A helix-rich protein surface that sets acidic side chains beside greasy ones poses a double problem for a binder. The carboxylates call for positive charge, while the aliphatic and aromatic patches between them call for nonpolar side chains of the right size and shape. The surface here belongs to the toxin ParE1/3/4 from Mesorhizobium, a member of a family of bacterial toxins that are normally held in check by partner antitoxins. The binder is a nanobody, a single antibody domain that reaches its target mainly through three loops, CDR1, CDR2 and CDR3. Everything below is computed: the structures are models, and a prediction rather than a laboratory assay decides how each variant fares. Residues are numbered sequentially along each chain.

Target, which may be one domain of the full protein: MAYKVTYRPLAVGDLDRIYDFIALDSAERAFSYVSRIRDHCDKLSEMPERGVPRDDLAPGVRTLSFERRVLIAYRVDHNAVRIVRVFYAGQDFPSEWVES

Starting nanobody: QVQLQESGGGLVQPGGSLRLSCAASGSLFRVYDLGWYRQAPGKQREQVATILSNGSTKYADSVKGRFTISRDNAKNTVYLQMNSLKPEDTAVYYCNAKRFRVLGPNPESWGQGTQVTVSS

A model of the two together, with the target as the first chain:
């Protein structure tokens, strides 16, 4: 029934970069913010097709926004949601899709 | 991970001063918490001074008022200014760097150390 939510290596690095950026001002706010991003991703376990299909980025990719500043890119497999990228604040989508 | 290289150690008389430098290779230096540790022969490594990514500092009681830690994010370097040196400060001094990771263990890196000897 519920999908397992997992994070691919580039998505892990993306989350670290978001934490690091905010932590320059406040480690407490940085931790809280990335925790809320992770909570938002966890909701995909019950609703894996909640995000918008984005086959224009890469076949099978979906995106989900968080607070209009974060774009979560993921794929849905049989038993899992795989978070492949997490884009933050004004990042343009790359002309060539890169995921791990 | 960052790689760390200390410099600036040497022989100095009691009451003298030294400035240690630790150069870091790699990106994102500004997000690391940095520190200086020391180890005298036969003793455990002990914290001397730390400086967080936000600039906050902490010192061991034995060095307060004599040592100052600082960082230069443009040069990827952390410094330890050591004044009023005592023979008890004789040790190998090590640079340390730590950072937080969202989904993993927090990495920690150490330099190879630089010898500081305080004797007449």
């Amino acid at each position: 029934m519920a999908y397992k939510v997992t994070y691919r290596p580039l998505a892990v690095g993306d989350l670290d970069r978001i934490y690091d950026f905010i932590a320059l001002d406040s480690a407490e706010r940085a931790f809280s913010y990335v925790s809320r991003i992770r909570d938002h991703c966890d909701k995909l376990s019950e609703m894996p097709e909640r995000g918008v299909p984005r086959d224009d980025l890469a076949p099978g990719v979906r995106t989900l926004s968080f607070e209009r500043r974060v774009l979560i890119a993921y794929r849905v497999d049989h038993n899992a949601v795989r978070i492949v990228r997490v884009f933050y604040a004004g990042q343009d989508f790359p002309s060539e899709w890169v995921e791990s | 991970q960052v790689q760390l290289q200390e410099s600036g150690g040497g022989l100095v008389q009691p009451g003298g001063s030294l400035r240690l430098s630790c150069a870091a290779s790699g990106s994102l230096f500004r997000v690391y918490d940095l520190g200086w540790y020391r180890q005298a022969p036969g003793k455990q490594r002990e914290q001397v001074a730390t400086i967080l990514s936000n600039g906050s500092t902490k010192y061991a009681d034995s060095v307060k008022g004599r040592f100052t830690i600082s960082r230069d994010n443009a040069k990827n370097t952390v410094y330890l200014q050591m004044n009023s040196l005592k023979p008890e400060d004789t040790a190998v001094y090590y640079c340390n760097a730590k950072r937080f990771r969202v989904l993993g263990p927090n990495p920690e890196s150490w330099g190879q150390g630089t010898q500081v000897t305080v004797s007449s």

In the starting model, CDR3 supplies most of the contact. The binder's Arg99 forms a salt bridge with the target's Asp20, and its Arg101 forms one with Asp16. Between and beside them, Phe100 lies against Tyr19 and Phe31, Val102 against Leu15, Asp16, Tyr19 and Val34, and Leu103 against Tyr7, Val12 and Arg38. The backbone of Val102 also hydrogen-bonds to Asp16. From CDR1, Arg30 touches Leu24 and Val31 touches Asp20. This design is the first incumbent.

The first variant carries p.Arg101Lys, in CDR3. Following this mutation, the binder is predicted to bind the target far more weakly, and the incumbent stays. Arg101 rests on the target's Asp16 and pairs with its charge; the model cannot place Lys101 with any confidence. Lysine is also positively charged, so charge alone does not seem to satisfy this position. The broader charged group of arginine probably matters too.

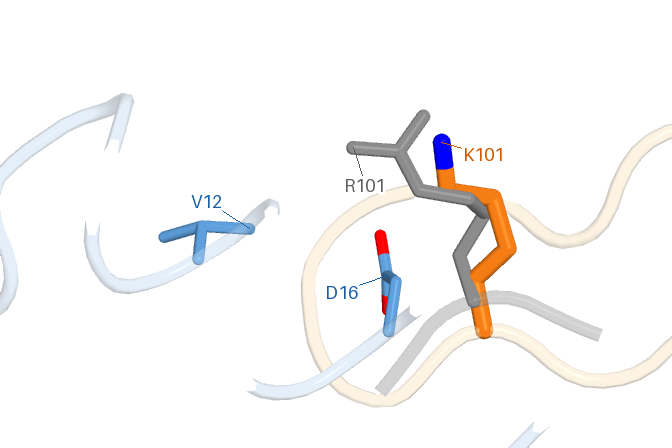
Close-up of p.Arg101Lys near the target's Val12 and Asp16, with the old side chain in gray, the new one in orange and the target residues in blue. In every panel, a dashed line is a polar contact in that particular model; the discussion ignores those that don't recur across predictions.

The next variant carries p.Val102Phe, at the neighbouring CDR3 position. The computed verdict is inconsequential: it ranks about level with the incumbent, which is kept. Phe102 touches the target's Tyr7, Leu15, Val34 and Arg38, giving up Val102's contacts with Tyr19 and the side of Asp16. Its backbone hydrogen-bonds to Arg38 as well as Asp16. The whole pose shifts: the binder's Leu28 gains contacts with Asp20 and Leu24, and Val31 moves from Asp20 to Ala23, while Arg101 loses its packing against Asp16 and Leu103 its contact with Arg38. The gains and losses plausibly cancel.

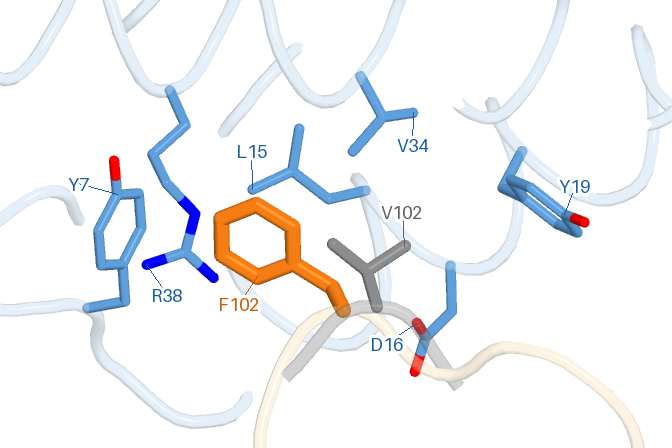
Close-up of p.Val102Phe among the target's Tyr7, Leu15, Asp16, Tyr19, Val34 and Arg38.

The mutation p.Leu28Met lies in CDR1, at the edge of the interface. Its predicted interface with the target is likely better than the incumbent's, so Met28 is carried forward. The contacts do not explain this. Leucine and methionine alike only graze the target's Asp20, and the binder's Arg30 even loses its contact with Leu24. Both side chains are nonpolar and similar in size, so the change is a mild one, and its benefit is best treated as an observation without a mechanism.

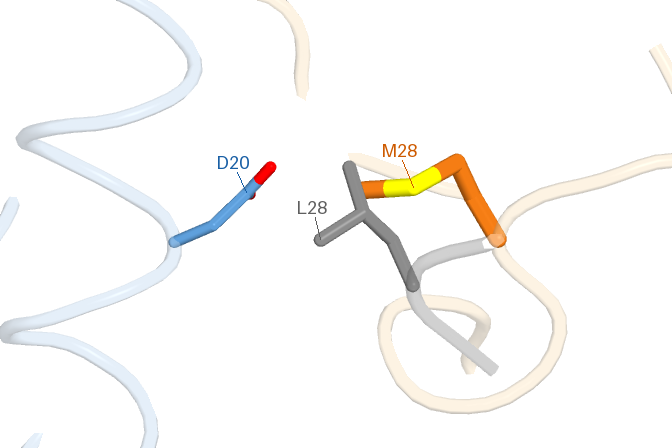
Close-up of p.Leu28Met beside the target's Asp20.

CDR2 is tested with p.Asn54Gln, now on the background containing Met28. Following this mutation, the binder is predicted to bind the target far more weakly, and it is set aside. Asn54 makes only slight contact with the target's Ala23 and Leu24; Gln54 keeps the slight touch on Leu24 alone. The two residues share the same amide chemistry, glutamine being simply longer. So small a change in contact does not account for so large a predicted loss.

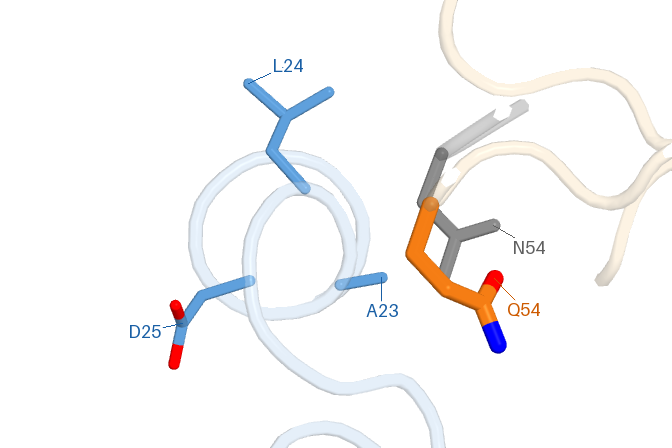
Close-up of p.Asn54Gln near the target's Ala23, Leu24 and Asp25.

In CDR3, p.Arg99Ser replaces a long cationic side chain with a short neutral one. The computed verdict is severely detrimental, and the incumbent remains. Arg99 makes a salt bridge with the target's Asp20; Ser99 has no reliably modelled position. Serine carries no charge to pair with the aspartate, which is the likely reason for the loss.

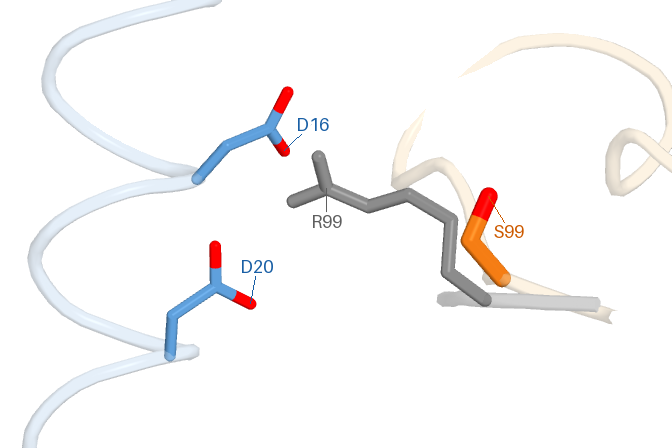
Close-up of p.Arg99Ser near the target's Asp16 and Asp20, with the variant laid onto the earlier design's pose.

The variant p.Val102Met returns to the centre of CDR3. Its predicted interface is likely much worse than the incumbent's, and Val102 is retained. Valine sits against the target's Leu15, Asp16, Tyr19 and Val34, whereas Met102 cannot be placed confidently. Size alone cannot be the reason, since the still larger phenylalanine holds level at this position, in a shifted pose. Methionine's greater flexibility may contribute, but the contacts do not settle the matter.

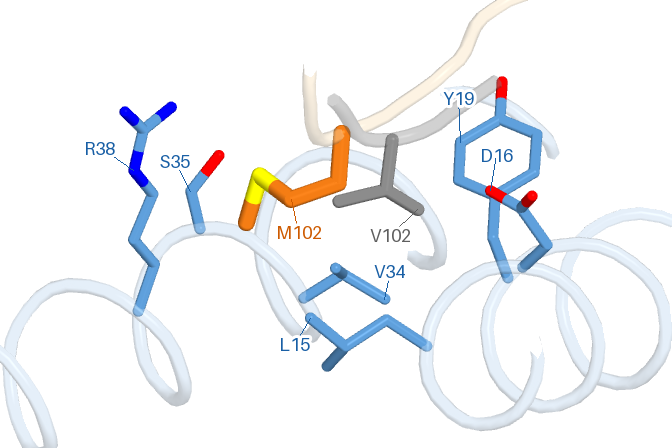
Close-up of p.Val102Met near the target's Leu15, Asp16, Tyr19, Val34, Ser35 and Arg38.

With p.Phe100Leu, an aromatic CDR3 side chain becomes aliphatic. Following this mutation, the binder is predicted to bind the target far more weakly, so it is not adopted. Phe100 lies against two aromatic residues of the target, Tyr19 and Phe31; Leu100 has no dependable position in the model. Leucine is nonpolar too, which suggests that hydrophobicity is not enough here and that the flat aromatic ring counts.

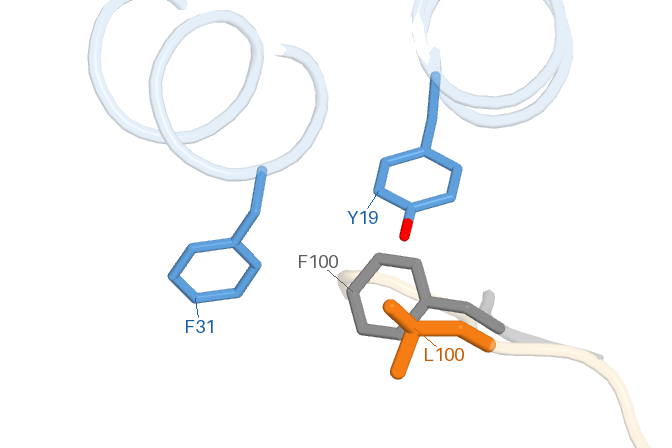
Close-up of p.Phe100Leu near the target's Tyr19 and Phe31, with the variant laid onto the earlier design's pose.

In CDR1, p.Val31Leu enlarges an aliphatic side chain. The computed verdict is beneficial, and Leu31 joins Met28 in the new incumbent. Val31 touches only the target's Asp20, while Leu31 reaches Asp20, Ala23 and Leu24. Elsewhere, the binder's Arg30 regains its contact with Leu24, and Arg101 adds a salt bridge with Asp20 to the one it has with Asp16. The larger side chain probably helps by covering more of the helix's nonpolar surface.

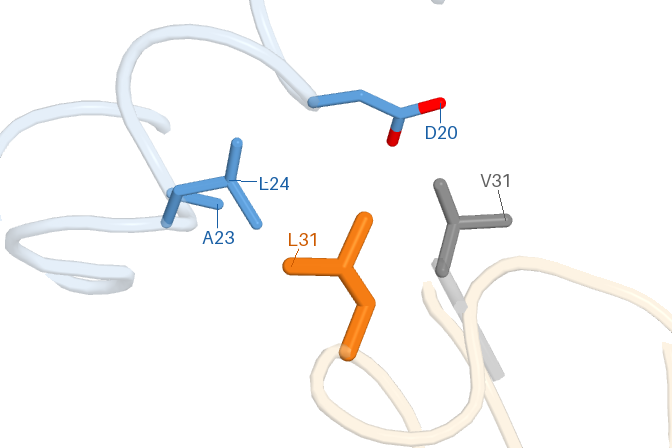
Close-up of p.Val31Leu beside the target's Asp20, Ala23 and Leu24.

The mutation p.Arg101Lys is now repeated on this improved background. Its predicted interface is likely much worse than the incumbent's, and Arg101 stays. The arginine now pairs with both Asp16 and Asp20 of the target, yet Lys101 again finds no trustworthy placement. As before, a positive charge by itself appears insufficient.

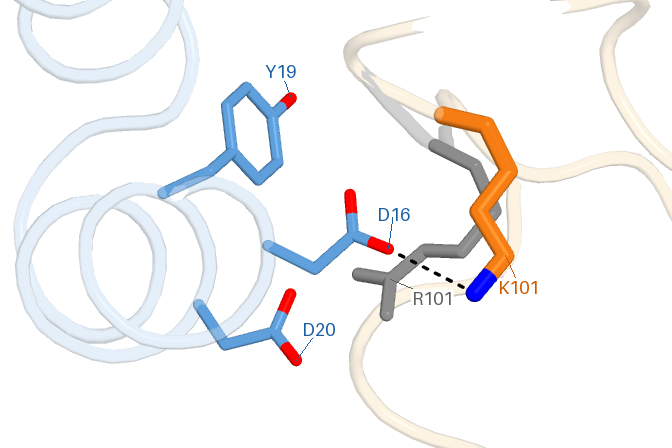
Close-up of p.Arg101Lys on the later background, near the target's Asp16, Tyr19 and Asp20.

The same exchange at the other CDR3 arginine is p.Arg99Lys. Following this mutation, the binder is predicted to bind the target far more weakly, and it goes no further. Here the salt bridge with the target's Asp20 survives, made by Lys99 instead of Arg99. What disappears lies next door: the binder's Arg101 loses its salt bridge with Asp20, and Val102 its packing against Asp16. Keeping the charge pair is evidently not enough, and the disturbed neighbours may be part of the cost.

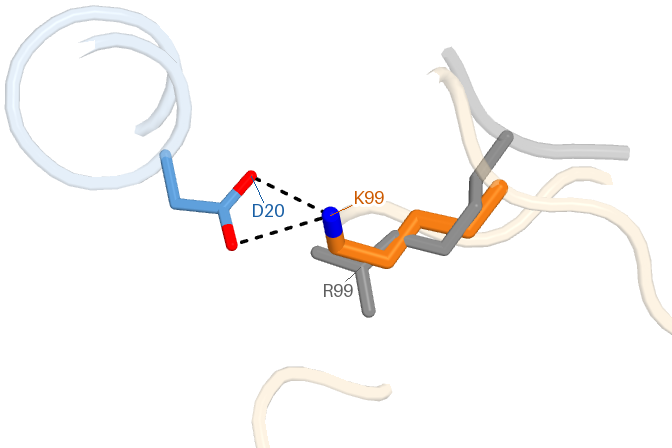
Close-up of p.Arg99Lys facing the target's Asp20.

In CDR2, p.Ser53Asp turns a small polar residue into an acidic one. The computed verdict is severely detrimental, and the incumbent is unchanged. Ser53 makes only a light contact with the target's Ala27, and Asp53 is not confidently placed at all. A likely reason is electrostatic: the target's surface here already carries Asp16 and Asp20, so another negative charge is unwelcome.

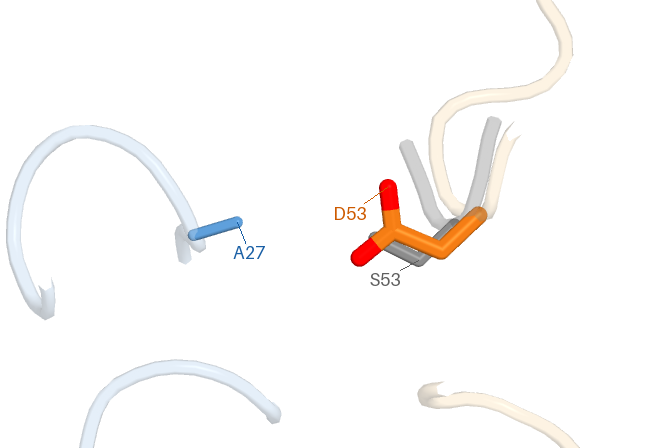
Close-up of p.Ser53Asp near the target's Ala27.

The milder p.Ser53Ala removes the hydroxyl group from the same residue. Its predicted interface is likely worse than the incumbent's, though the drop is smaller than with aspartate, and Ser53 is kept. Ala53 has no steady contact with the target, where serine had a faint one with Ala27. Losing so little contact explains the result only weakly.

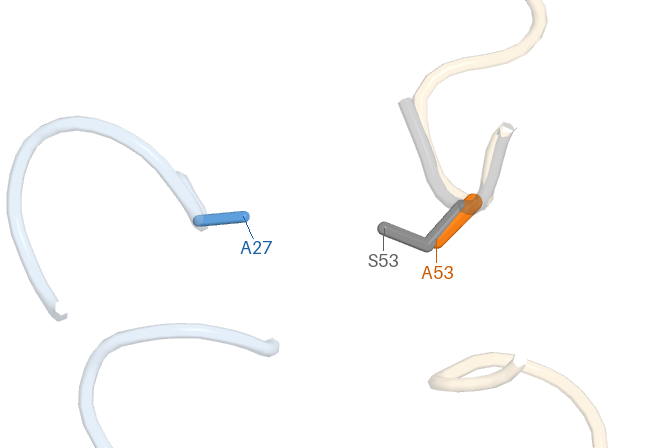
Close-up of p.Ser53Ala near the target's Ala27.

The mutation p.Val102Thr swaps valine for a polar residue of similar size. Following it, the binder is predicted to bind the target more weakly, and valine remains. Thr102 still meets the target's Leu15, Asp16 and Val34 but loses Tyr19. It gains a further hydrogen bond to Asp16, and its backbone now bonds to Arg38 as well as Asp16. The added hydrogen bonds do not rescue the variant, perhaps because a polar side chain is less at home among these nonpolar neighbours.

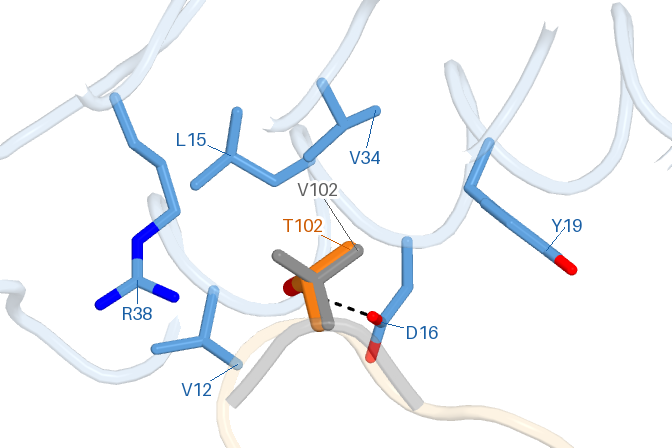
Close-up of p.Val102Thr among the target's Val12, Leu15, Asp16, Tyr19, Val34 and Arg38.

With p.Arg101Gly, the side chain is removed altogether. The computed verdict is severely detrimental, and the incumbent holds. Arg101's salt bridges with the target's Asp16 and Asp20 vanish, leaving Gly101 a faint touch on Asp16. The binder's Arg99 picks up a salt bridge with Asp16, and Leu103 a contact with Leu15, but these do not make up the deficit. The loss of charge and bulk is the probable cause.

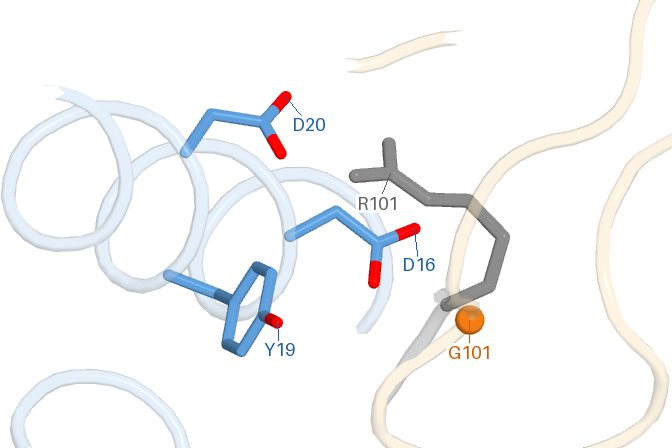
Close-up of p.Arg101Gly near the target's Asp16, Tyr19 and Asp20.

The variant p.Ser53Leu places a larger nonpolar side chain in CDR2. Its predicted interface is likely worse than the incumbent's, and serine stays. Leu53 gains a firm contact with the target's Ala23, but the binder's Leu31 gives up its own contact with that residue. The new contact seems to replace an existing one rather than add to it.

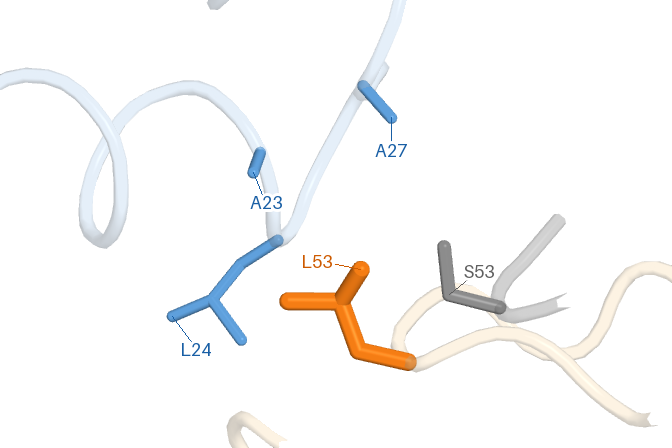
Close-up of p.Ser53Leu near the target's Ala23, Leu24 and Ala27.

At the far end of the CDR3 contact, p.Leu103Ile exchanges one isomer for another. Following this mutation, the binder is predicted to bind the target far more weakly, and it is dropped. Leu103 sits against the target's Tyr7, Val12 and Arg38; Ile103 has no confident position. The two side chains match in size and greasiness and differ only in branching, so shape is the likeliest culprit.

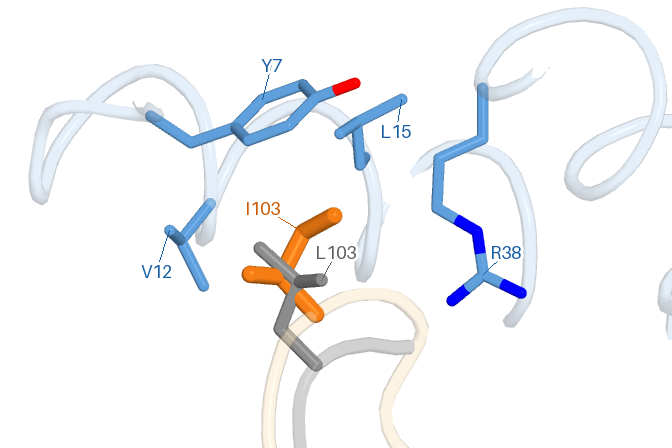
Close-up of p.Leu103Ile near the target's Tyr7, Val12, Leu15 and Arg38.

The mutation p.Arg101Leu keeps bulk at position 101 but discards the charge. The computed verdict is severely detrimental, and Arg101 is retained. Its two salt bridges, with the target's Asp16 and Asp20, have no counterpart in leucine, which the model cannot place reliably. A nonpolar side chain facing two carboxylates is probably a poor match.

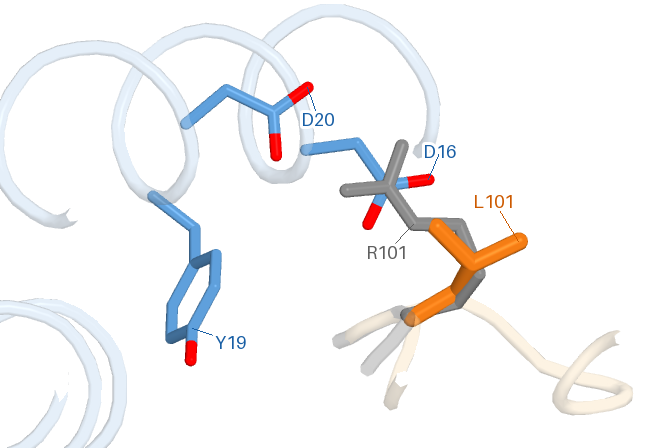
Close-up of p.Arg101Leu near the target's Asp16, Tyr19 and Asp20, with the variant laid onto the earlier design's pose.

Finally, p.Phe100Asp puts an acid where an aromatic ring stands. Its predicted interface is likely much worse than the incumbent's, which therefore stands. Phe100's contacts with the target's Tyr19 and Phe31 give way to an aspartate without a confident placement. A small charged group cannot replace an aromatic ring against aromatic partners, and its negative charge probably suits this acidic neighbourhood badly.

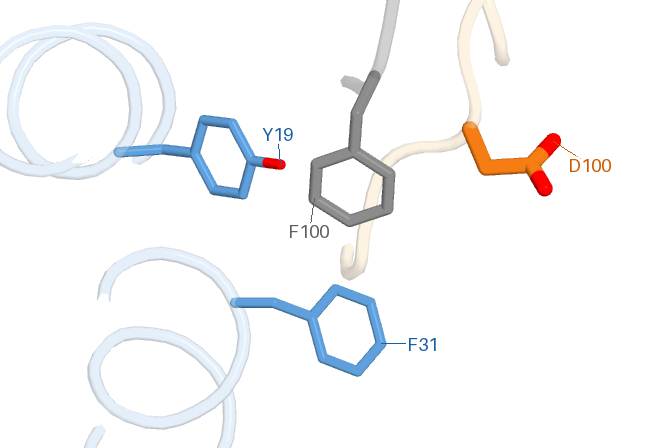
Close-up of p.Phe100Asp near the target's Tyr19 and Phe31.

The overall best design is thus the starting nanobody with p.Leu28Met + p.Val31Leu. It is predicted to be far better than the start, although its modelled interface is only moderately confident, and whether it really binds is unknown.

Final nanobody: QVQLQESGGGLVQPGGSLRLSCAASGSMFRLYDLGWYRQAPGKQREQVATILSNGSTKYADSVKGRFTISRDNAKNTVYLQMNSLKPEDTAVYYCNAKRFRVLGPNPESWGQGTQVTVSS

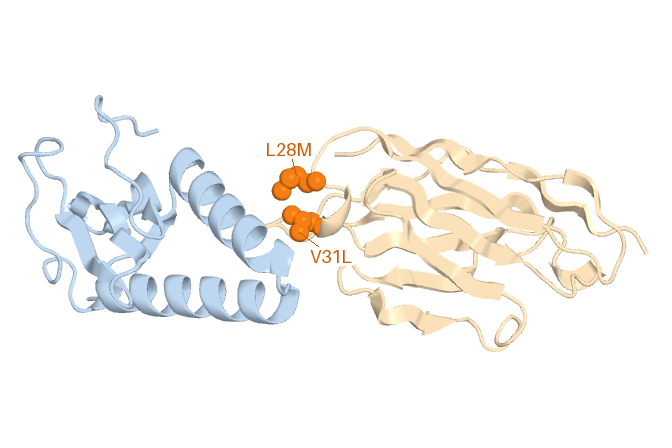
The whole final complex, with the target in pale blue, the binder in pale orange and the side chains that differ from the start, Met28 and Leu31, as orange spheres.

What the predictions favor for this target is a CDR3 that alternates charge with well-fitted nonpolar groups. Binder positions 99 and 101 both want arginine, facing the target's Asp20 and Asp16; lysine fails at each despite its charge, as do the neutral replacements tried. Position 100 wants phenylalanine against Tyr19 and Phe31, and neither leucine nor aspartate substitutes. Position 102 favors valine; phenylalanine is tolerated with a shifted pose, while threonine and methionine are disfavored. Position 103 wants leucine, and even isoleucine is costly. In CDR1, leucine at position 31 is favored over valine, plausibly for its reach across Ala23 and Leu24, and methionine at position 28 helps for reasons the contacts do not reveal. In CDR2, the predictions favor leaving Ser53 and Asn54 alone, slight as their contacts are. Above all, they advise against adding negative charge to a binder that must face Asp16 and Asp20, and against assuming that a preserved salt bridge or an extra hydrogen bond guarantees a better interface.